# Antibody Fv against a DUF2694 domain-containing protein from Mycobacteriaceae

Target sequence: MAAQTYIEASRDAALVVEVDPWGAVIRVQLEREVTRSWDAGTLGERIVRLYRLAALRGRCDERERMNEDGADLAPSAAYPSRGEIDEYRRTIDF

Starting Fv, numbered sequentially along each chain: VH: EVQLVQSGAEVKKPGSSVKVSCKASGYTFTDSYMHWVRQAPGQGLEWIGYINPYNGDTKYAQKFQGRVTLTSDKSTSTAYMELSSLRSEDTAVYYCARAFLVFNKLGVWGQGTTVTVSS VL: DIQMTQSPSSLSASVGDRVTITCRASEHIKDYLSWYQQKPGKVPKLLIYNADDLQEGVPSRFSGSGSGTDFTLTISSLQPEDVATYYCQHLDEDTSTFGQGTRLEIK

Structure prediction before any mutation:
């Protein structure tokens, strides 16, 4: 069984970030129009935002999986709620 | 839309207690922590504490330990702050605020509840 | 409890000026620092979180920097609507503390 990964992308998929369940970056994919349209500071910030979202989804899925098994973990910094993840995702408007 | 709507203004005498409510809507109430912050007239913001509505866990600022009680009701999506042994210096606007703990920020604030303590 | 000390307590500047407000924590708080703007009679508004992350909808003239104990809020070109009191806040899962605030006025 292949390990779960988490992918987040800009609205047009021109910037894509993929992380493993432990939060390590697997790939960052850039289309040429991103490097022509965004200055370096903007690009870096947006990579970090997609990375954070993907990594947080992994921690949230872990909490949900453990709770399905009966752990009853409350939301916390280590185990974020789905609601907070969904709200972060709505801020990704690029 | 996420909203926090607080109960109305209170006038209290020294030595009494006040209980302020904060009704949440637009999100799953147990997904985030609820914080309480106050502001005395002409003064800065002062953190009181938080509650985790999922399990009822609380933390309080040292200054308020022993006088404040934070509670919540999952069935009505409402958080409560009770402050006892009121003094004139407790006169302030009391805010509830939803914490995005993942981001270490208070993103949504209630409108505030004015509590006046006077003899 | 952690103490948060802001400097200056107040300042006055002209439209277009670069404005810098500092916040010092009494102990190391990583990047767990946010900045708020409050206008008279209004609720506080989040500007910056995690020391340097700009909140959605906040003008890009606002920026934050620092880590550990020393943090800075910068307004690159002051606008008339930026007249307010500014607060830093340490917030983690255990506790929180606000700075005492900095009043910003236009000359």

All structures and effects on binding described here came from computation, not from experiment.

## Heavy CDR1 and the target's P75–G83 stretch

The first variant was heavy Y33P, replacing a tyrosine that hydrogen-bonded to the backbone of target P75. Carrying it, the Fv was predicted to bind better than the starting design, and it became the reference. The proline made no steady contact, but heavy Y54 gained contacts with target N67 and D72, while two salt bridges elsewhere disappeared. Removing the large ring may have let neighboring loops settle against the target.

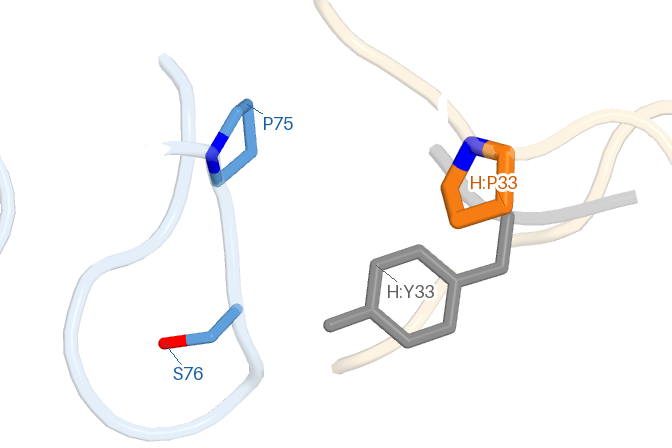
Heavy Y33P near target P75 and S76, with the old side chain in gray, the new one in orange and target residues in blue. Only one of the repeated predictions is pictured each time, with dashes for its possible hydrogen bonds; only those that persist from model to model count as bonds in the text.

Heavy D31Q + light D53H changed an aspartate that packed and hydrogen-bonded against target S81 and G83, and another with no steady contact. In the model, the pair hurt binding. Heavy Q31 kept the hydrogen bonds but stopped packing on target G83, and light H53 found no partner. Either a looser fit or the loss of negative charge could have been responsible.

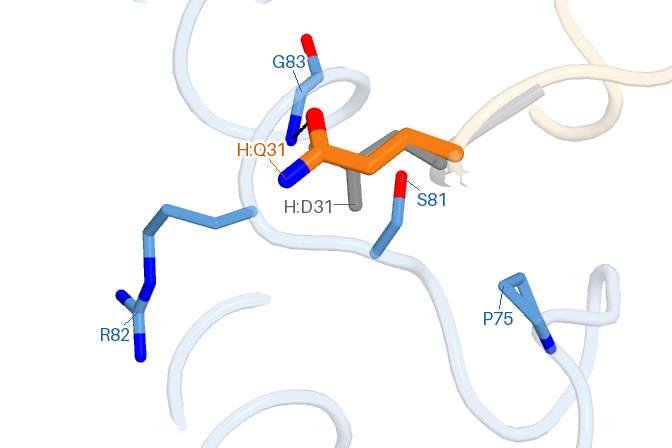
Heavy D31Q beside target S81, R82 and G83.

Heavy D31N + F100R changed that same heavy aspartate and a phenylalanine resting on target E84 and E87. Predicted affinity was maintained, and the reference stayed. Heavy N31 kept only its packing on target S81, whereas heavy R100 formed a salt bridge with target E87 and a hydrogen bond to the target G83 backbone. Gains and losses may have canceled.

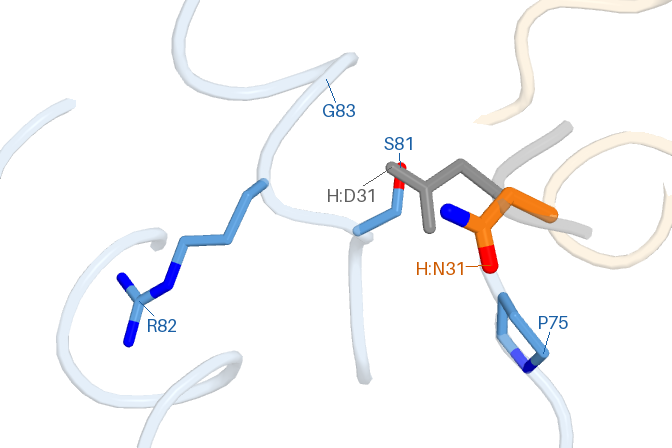
Heavy D31N beside target S81, R82 and G83.

## Heavy CDR3 and the surfaces around target E84

Heavy L101V + light E93D shortened two side chains. The leucine packed on target S76 and bonded through its backbone to target E84, and the glutamate packed on target A77 and bonded to its backbone. For predicted binding the pair was neutral, and it was not kept. Heavy V101 preserved both contacts, as might be expected when one needs only backbone, while light D93 just grazed target A77.

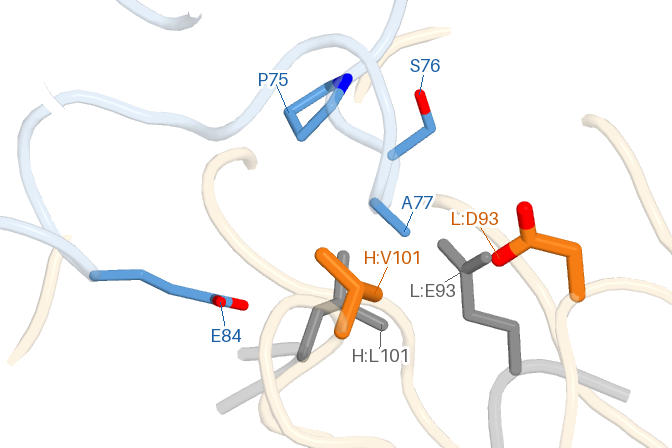
Heavy L101V + light E93D near target S76, A77 and E84.

Heavy F100H + K105Y replaced the ring lying on target E84 and E87 and a lysine salt-bridged to target E87. With these changes, modelled binding was weaker than the reference's. Heavy H100 packed only on target E84, heavy Y105 made no steady contact, and heavy D31 lost its hydrogen bonds. Heavy R98 took over the salt bridge, so the cost may have come from the wider rearrangement.

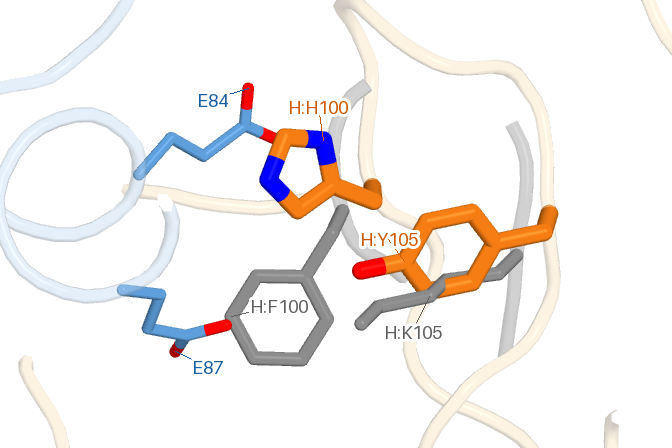
Heavy F100H + K105Y near target E84 and E87.

Heavy Y54Q + V102K altered two separate patches. The tyrosine lay along target D72–P75 and hydrogen-bonded to target N67 and D72, while the valine packed on target L56 and E84 and bonded to the latter through its backbone. The pair hurt predicted binding severely. The complex could not be modelled with confidence, leaving the new contacts unknown. Losing a broad aromatic surface and placing a charge against a leucine were both plausible causes.

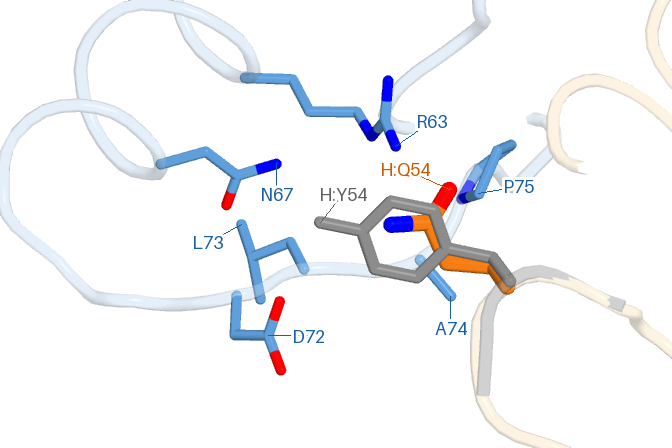
Heavy Y54Q, laid onto the earlier design's pose, near target N67 and D72–P75.

Heavy V102F + K105A enlarged the valine next to target L56 and E84 and removed the lysine paired with target E87. Computed affinity worsened. Heavy F102 packed broadly on target L56, P80, E84 and Y88 but lacked the backbone hydrogen bond, and heavy A105 had no steady contact. Heavy D31 also lost its hydrogen bonds. The larger ring may have displaced the loop, though the two changes could not be separated.

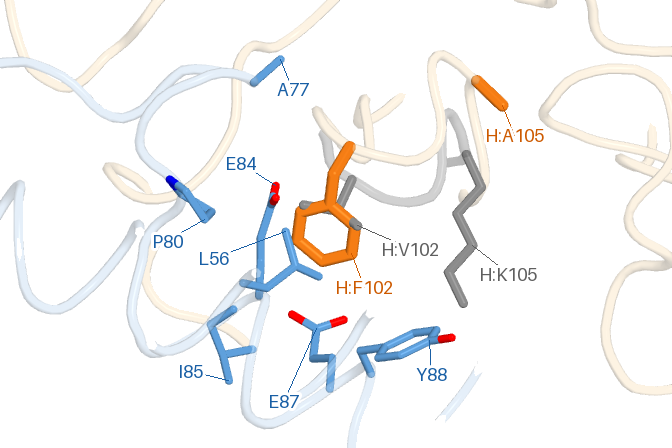
Heavy V102F + K105A among target L56, P80, E84, E87 and Y88.

Heavy V102K + F103Y changed the same valine and an adjacent phenylalanine that packed on target E87 and Y88. For modelled binding, this was highly detrimental. Heavy K102 only brushed target A77, and heavy Y103 had no steady contact. Both variants with this lysine fared very badly, suggesting that the largely nonpolar site around target L56 accepted a charge poorly.

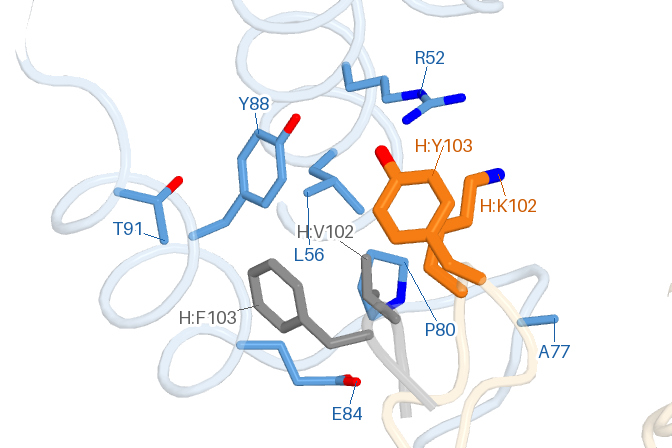
Heavy V102K + F103Y near target L56, A77, E84 and Y88.

## Heavy position 31 and the light-chain edge

Heavy D31E + K105R lengthened the aspartate at target S81 and G83 and the lysine at target E87, preserving both charges. Carrying them, the Fv was expected to bind worse than the reference. Heavy E31 still hydrogen-bonded to both partners but stopped packing on target G83, and heavy R105 formed no salt bridge. Side-chain length and shape therefore seemed to matter beyond charge.

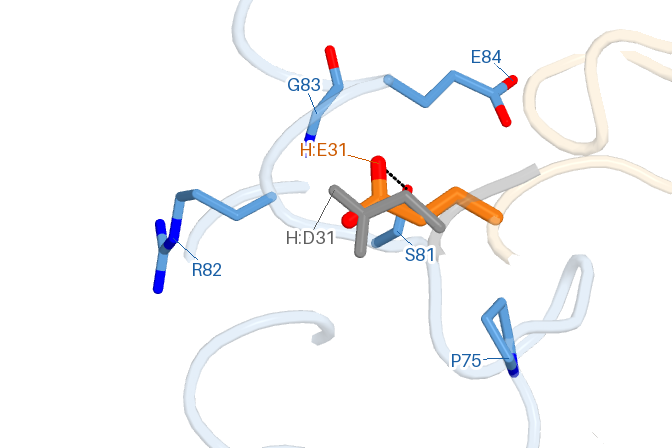
Heavy D31E beside target S81, G83 and E84.

Light Y49W + E93L replaced a framework tyrosine that only skimmed target T91 and the glutamate bonded to the target A77 backbone. The pair did great harm to predicted binding. Light W49 made no steady contact, and light L93 merely grazed target A77. Leucine cannot hydrogen-bond through its side chain, but light D93 had lost the same bond in a neutral variant, so that loss alone was an unlikely explanation.

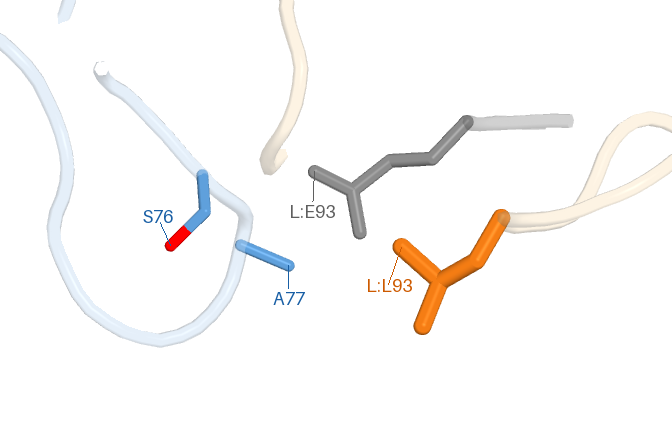
Light E93L near target S76 and A77.

Heavy D31Q + light Y49S revisited the aspartate at target S81 and G83 and the tyrosine at the fringe of target T91. Predicted affinity fell sharply. Heavy Q31 again kept its hydrogen bonds, and light S49 had no steady contact, so the contacts did not explain the size of the drop. With both replacements of light Y49 in very poor variants, that tyrosine may have supported the neighboring heavy CDR3.

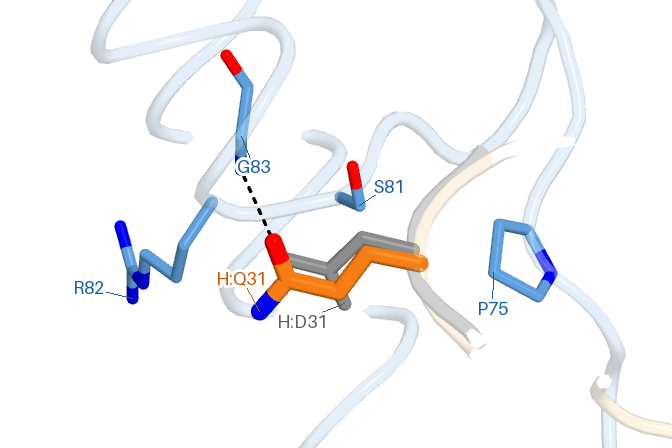
Heavy D31Q near target P75, S81 and G83.

Heavy D31E + light Q55H changed the same aspartate and a glutamine in marginal contact with target E87. In the computation, the pair was detrimental to binding. Heavy E31 retained only packing on target S81, and light H55 had no steady contact. This again suggested that a longer side chain fitted poorly at heavy 31.

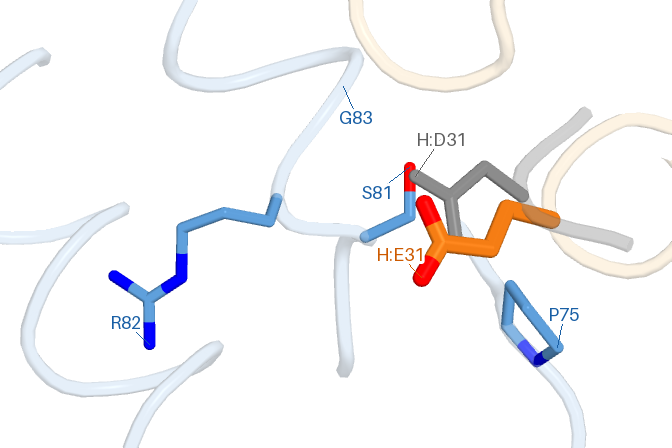
Heavy D31E near target P75, S81 and G83.

## Heavy positions 33, 99 and 100

Heavy P33G + A99V changed a proline with no steady contact and an alanine that just reached target E84. With this pair, the Fv was predicted to bind better, and it became the reference. Neither new residue added contacts of its own. Instead, heavy S32 bonded to target E84, heavy L101 packed on target P75, and heavy R98 replaced heavy K105 as the salt-bridge partner of target E87. The benefit probably came from how the loops were positioned.

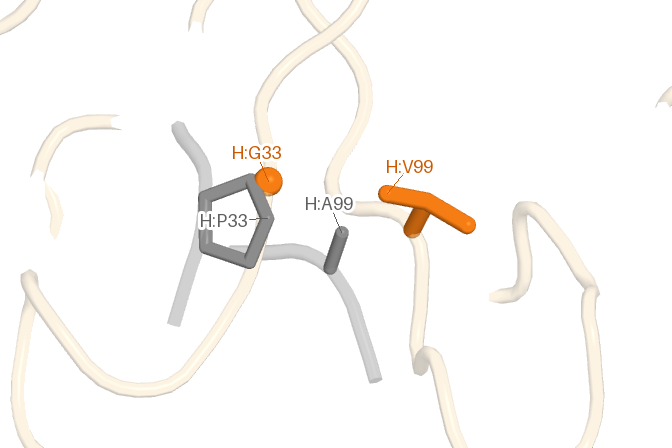
Heavy P33G + A99V, with no target residue close enough to be drawn.

Heavy V99M + F100I changed the new valine, barely in reach of target E84, and the phenylalanine on target E84 and E87. The pair helped modelled binding and was carried forward as the reference. Heavy M99 stayed peripheral, heavy I100 packed only on target E84, and heavy F103 gained packing on target T91. Heavy CDR3 may have seated better, although neither change could be credited alone.

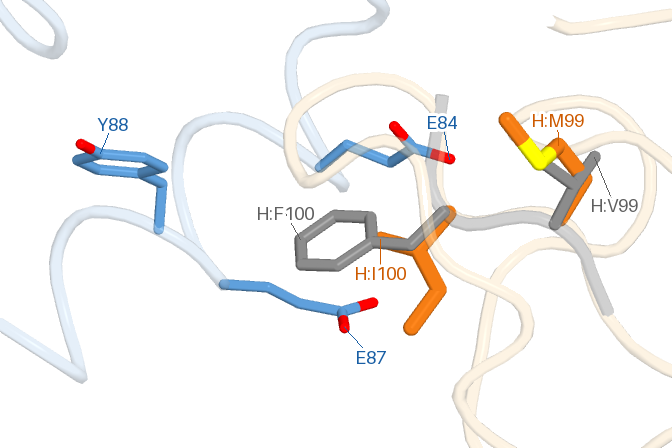
Heavy V99M + F100I near target E84, E87 and Y88.

## The rim of the heavy-chain loops

Heavy Y27Q replaced a tyrosine that hardly touched target E87. Computed affinity worsened. The glutamine made no steady contact, and hydrogen bonds from heavy S32 to target E84 and from heavy N52 to target P75 were lost. The ring likely helped hold heavy CDR1 in shape.

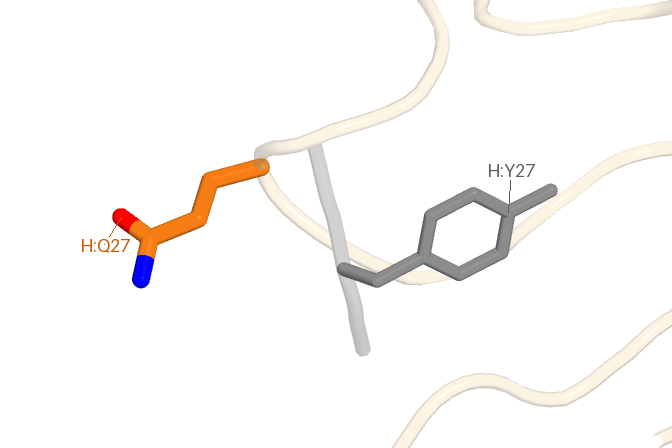
Heavy Y27Q, with the old binder laid onto the new pose and no target residue close enough to be drawn.

Heavy N55S shortened a residue that only brushed target A74. The change was neutral for predicted binding and was not kept. Serine brushed the same residue and nothing else shifted, consistent with an edge position that accepted either small polar side chain.

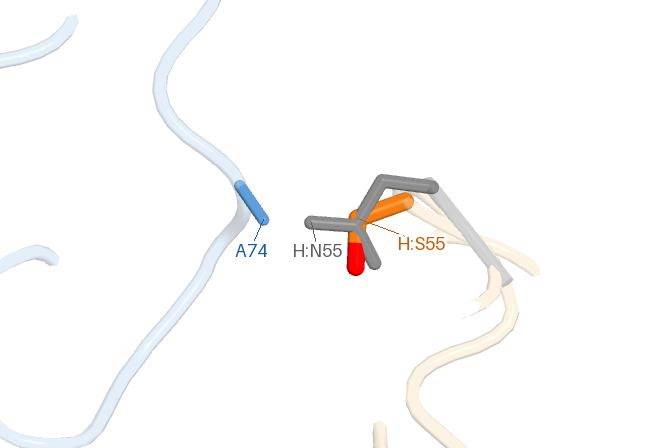
Heavy N55S near target A74.

Heavy M99R + L101Y changed the methionine at the margin of target E84 and the leucine that packed on target P75, S76 and E84 and bonded to the last through its backbone. This variant was expected to bind like the reference, which stayed. Heavy R99 formed no salt bridge, and heavy Y101 reproduced the leucine's contacts. Heavy 101 appeared tolerant of different side-chain sizes.

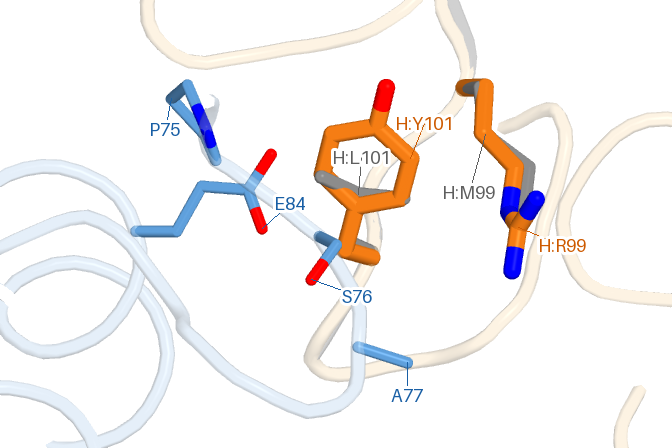
Heavy M99R + L101Y near target P75, S76 and E84.

Heavy D31Y + Y54W enlarged the aspartate at target S81 and the tyrosine along target D72–P75. The pair hurt predicted binding. Heavy Y31 lost the backbone hydrogen bond, while heavy W54 kept most of the tyrosine's contacts and reached target R63. Heavy S32 and I100 lost their contacts with target E84, suggesting that the added bulk shifted the binder.

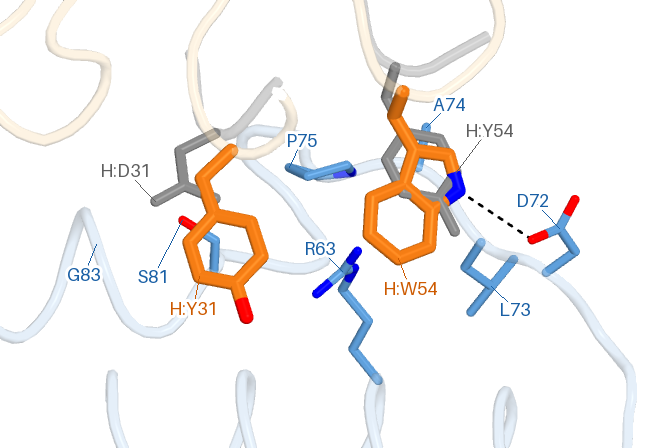
Heavy D31Y + Y54W near target R63, D72–P75 and S81.

## What the target wants from a binder

The best design carried heavy Y33G + A99M + F100I. It had a confidently modelled interface and was predicted to bind far better than the start.

Final sequence: VH: EVQLVQSGAEVKKPGSSVKVSCKASGYTFTDSGMHWVRQAPGQGLEWIGYINPYNGDTKYAQKFQGRVTLTSDKSTSTAYMELSSLRSEDTAVYYCARMILVFNKLGVWGQGTTVTVSS VL: DIQMTQSPSSLSASVGDRVTITCRASEHIKDYLSWYQQKPGKVPKLLIYNADDLQEGVPSRFSGSGSGTDFTLTISSLQPEDVATYYCQHLDEDTSTFGQGTRLEIK

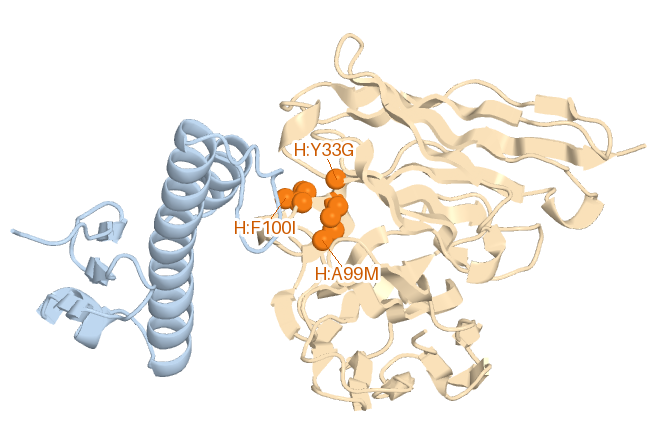
The final complex, with the target in pale blue, the binder in pale orange and side chains that differ from the start as orange spheres.

The predictions favored an interface centered on target E84, which received hydrogen bonds from heavy S32 and the backbones of heavy L101 and V102. Around it, they favored compact, nonpolar heavy V102 against target L56, P80 and Y88, aromatic heavy F103 against target Y88 and T91, and positive heavy R98 opposite target E87. Along the target's loop, heavy Y54 covered D72–P75, heavy N52 bonded to P75, light E93 met S76 and A77, and short heavy D31 sat at S81.

The preferred designs had proline or glycine in place of tyrosine at heavy 33, and the best combined glycine with nonpolar side chains at heavy 99 and 100. Heavy 55 and 101 allowed some variation. The predictions argued against lysine or a large ring at heavy 102, longer side chains at heavy 31, and replacing heavy Y54 or light Y49, though all of these were tested only in pairs. They also favored keeping heavy Y27, whose replacement was costly by itself despite its scant contact with the target.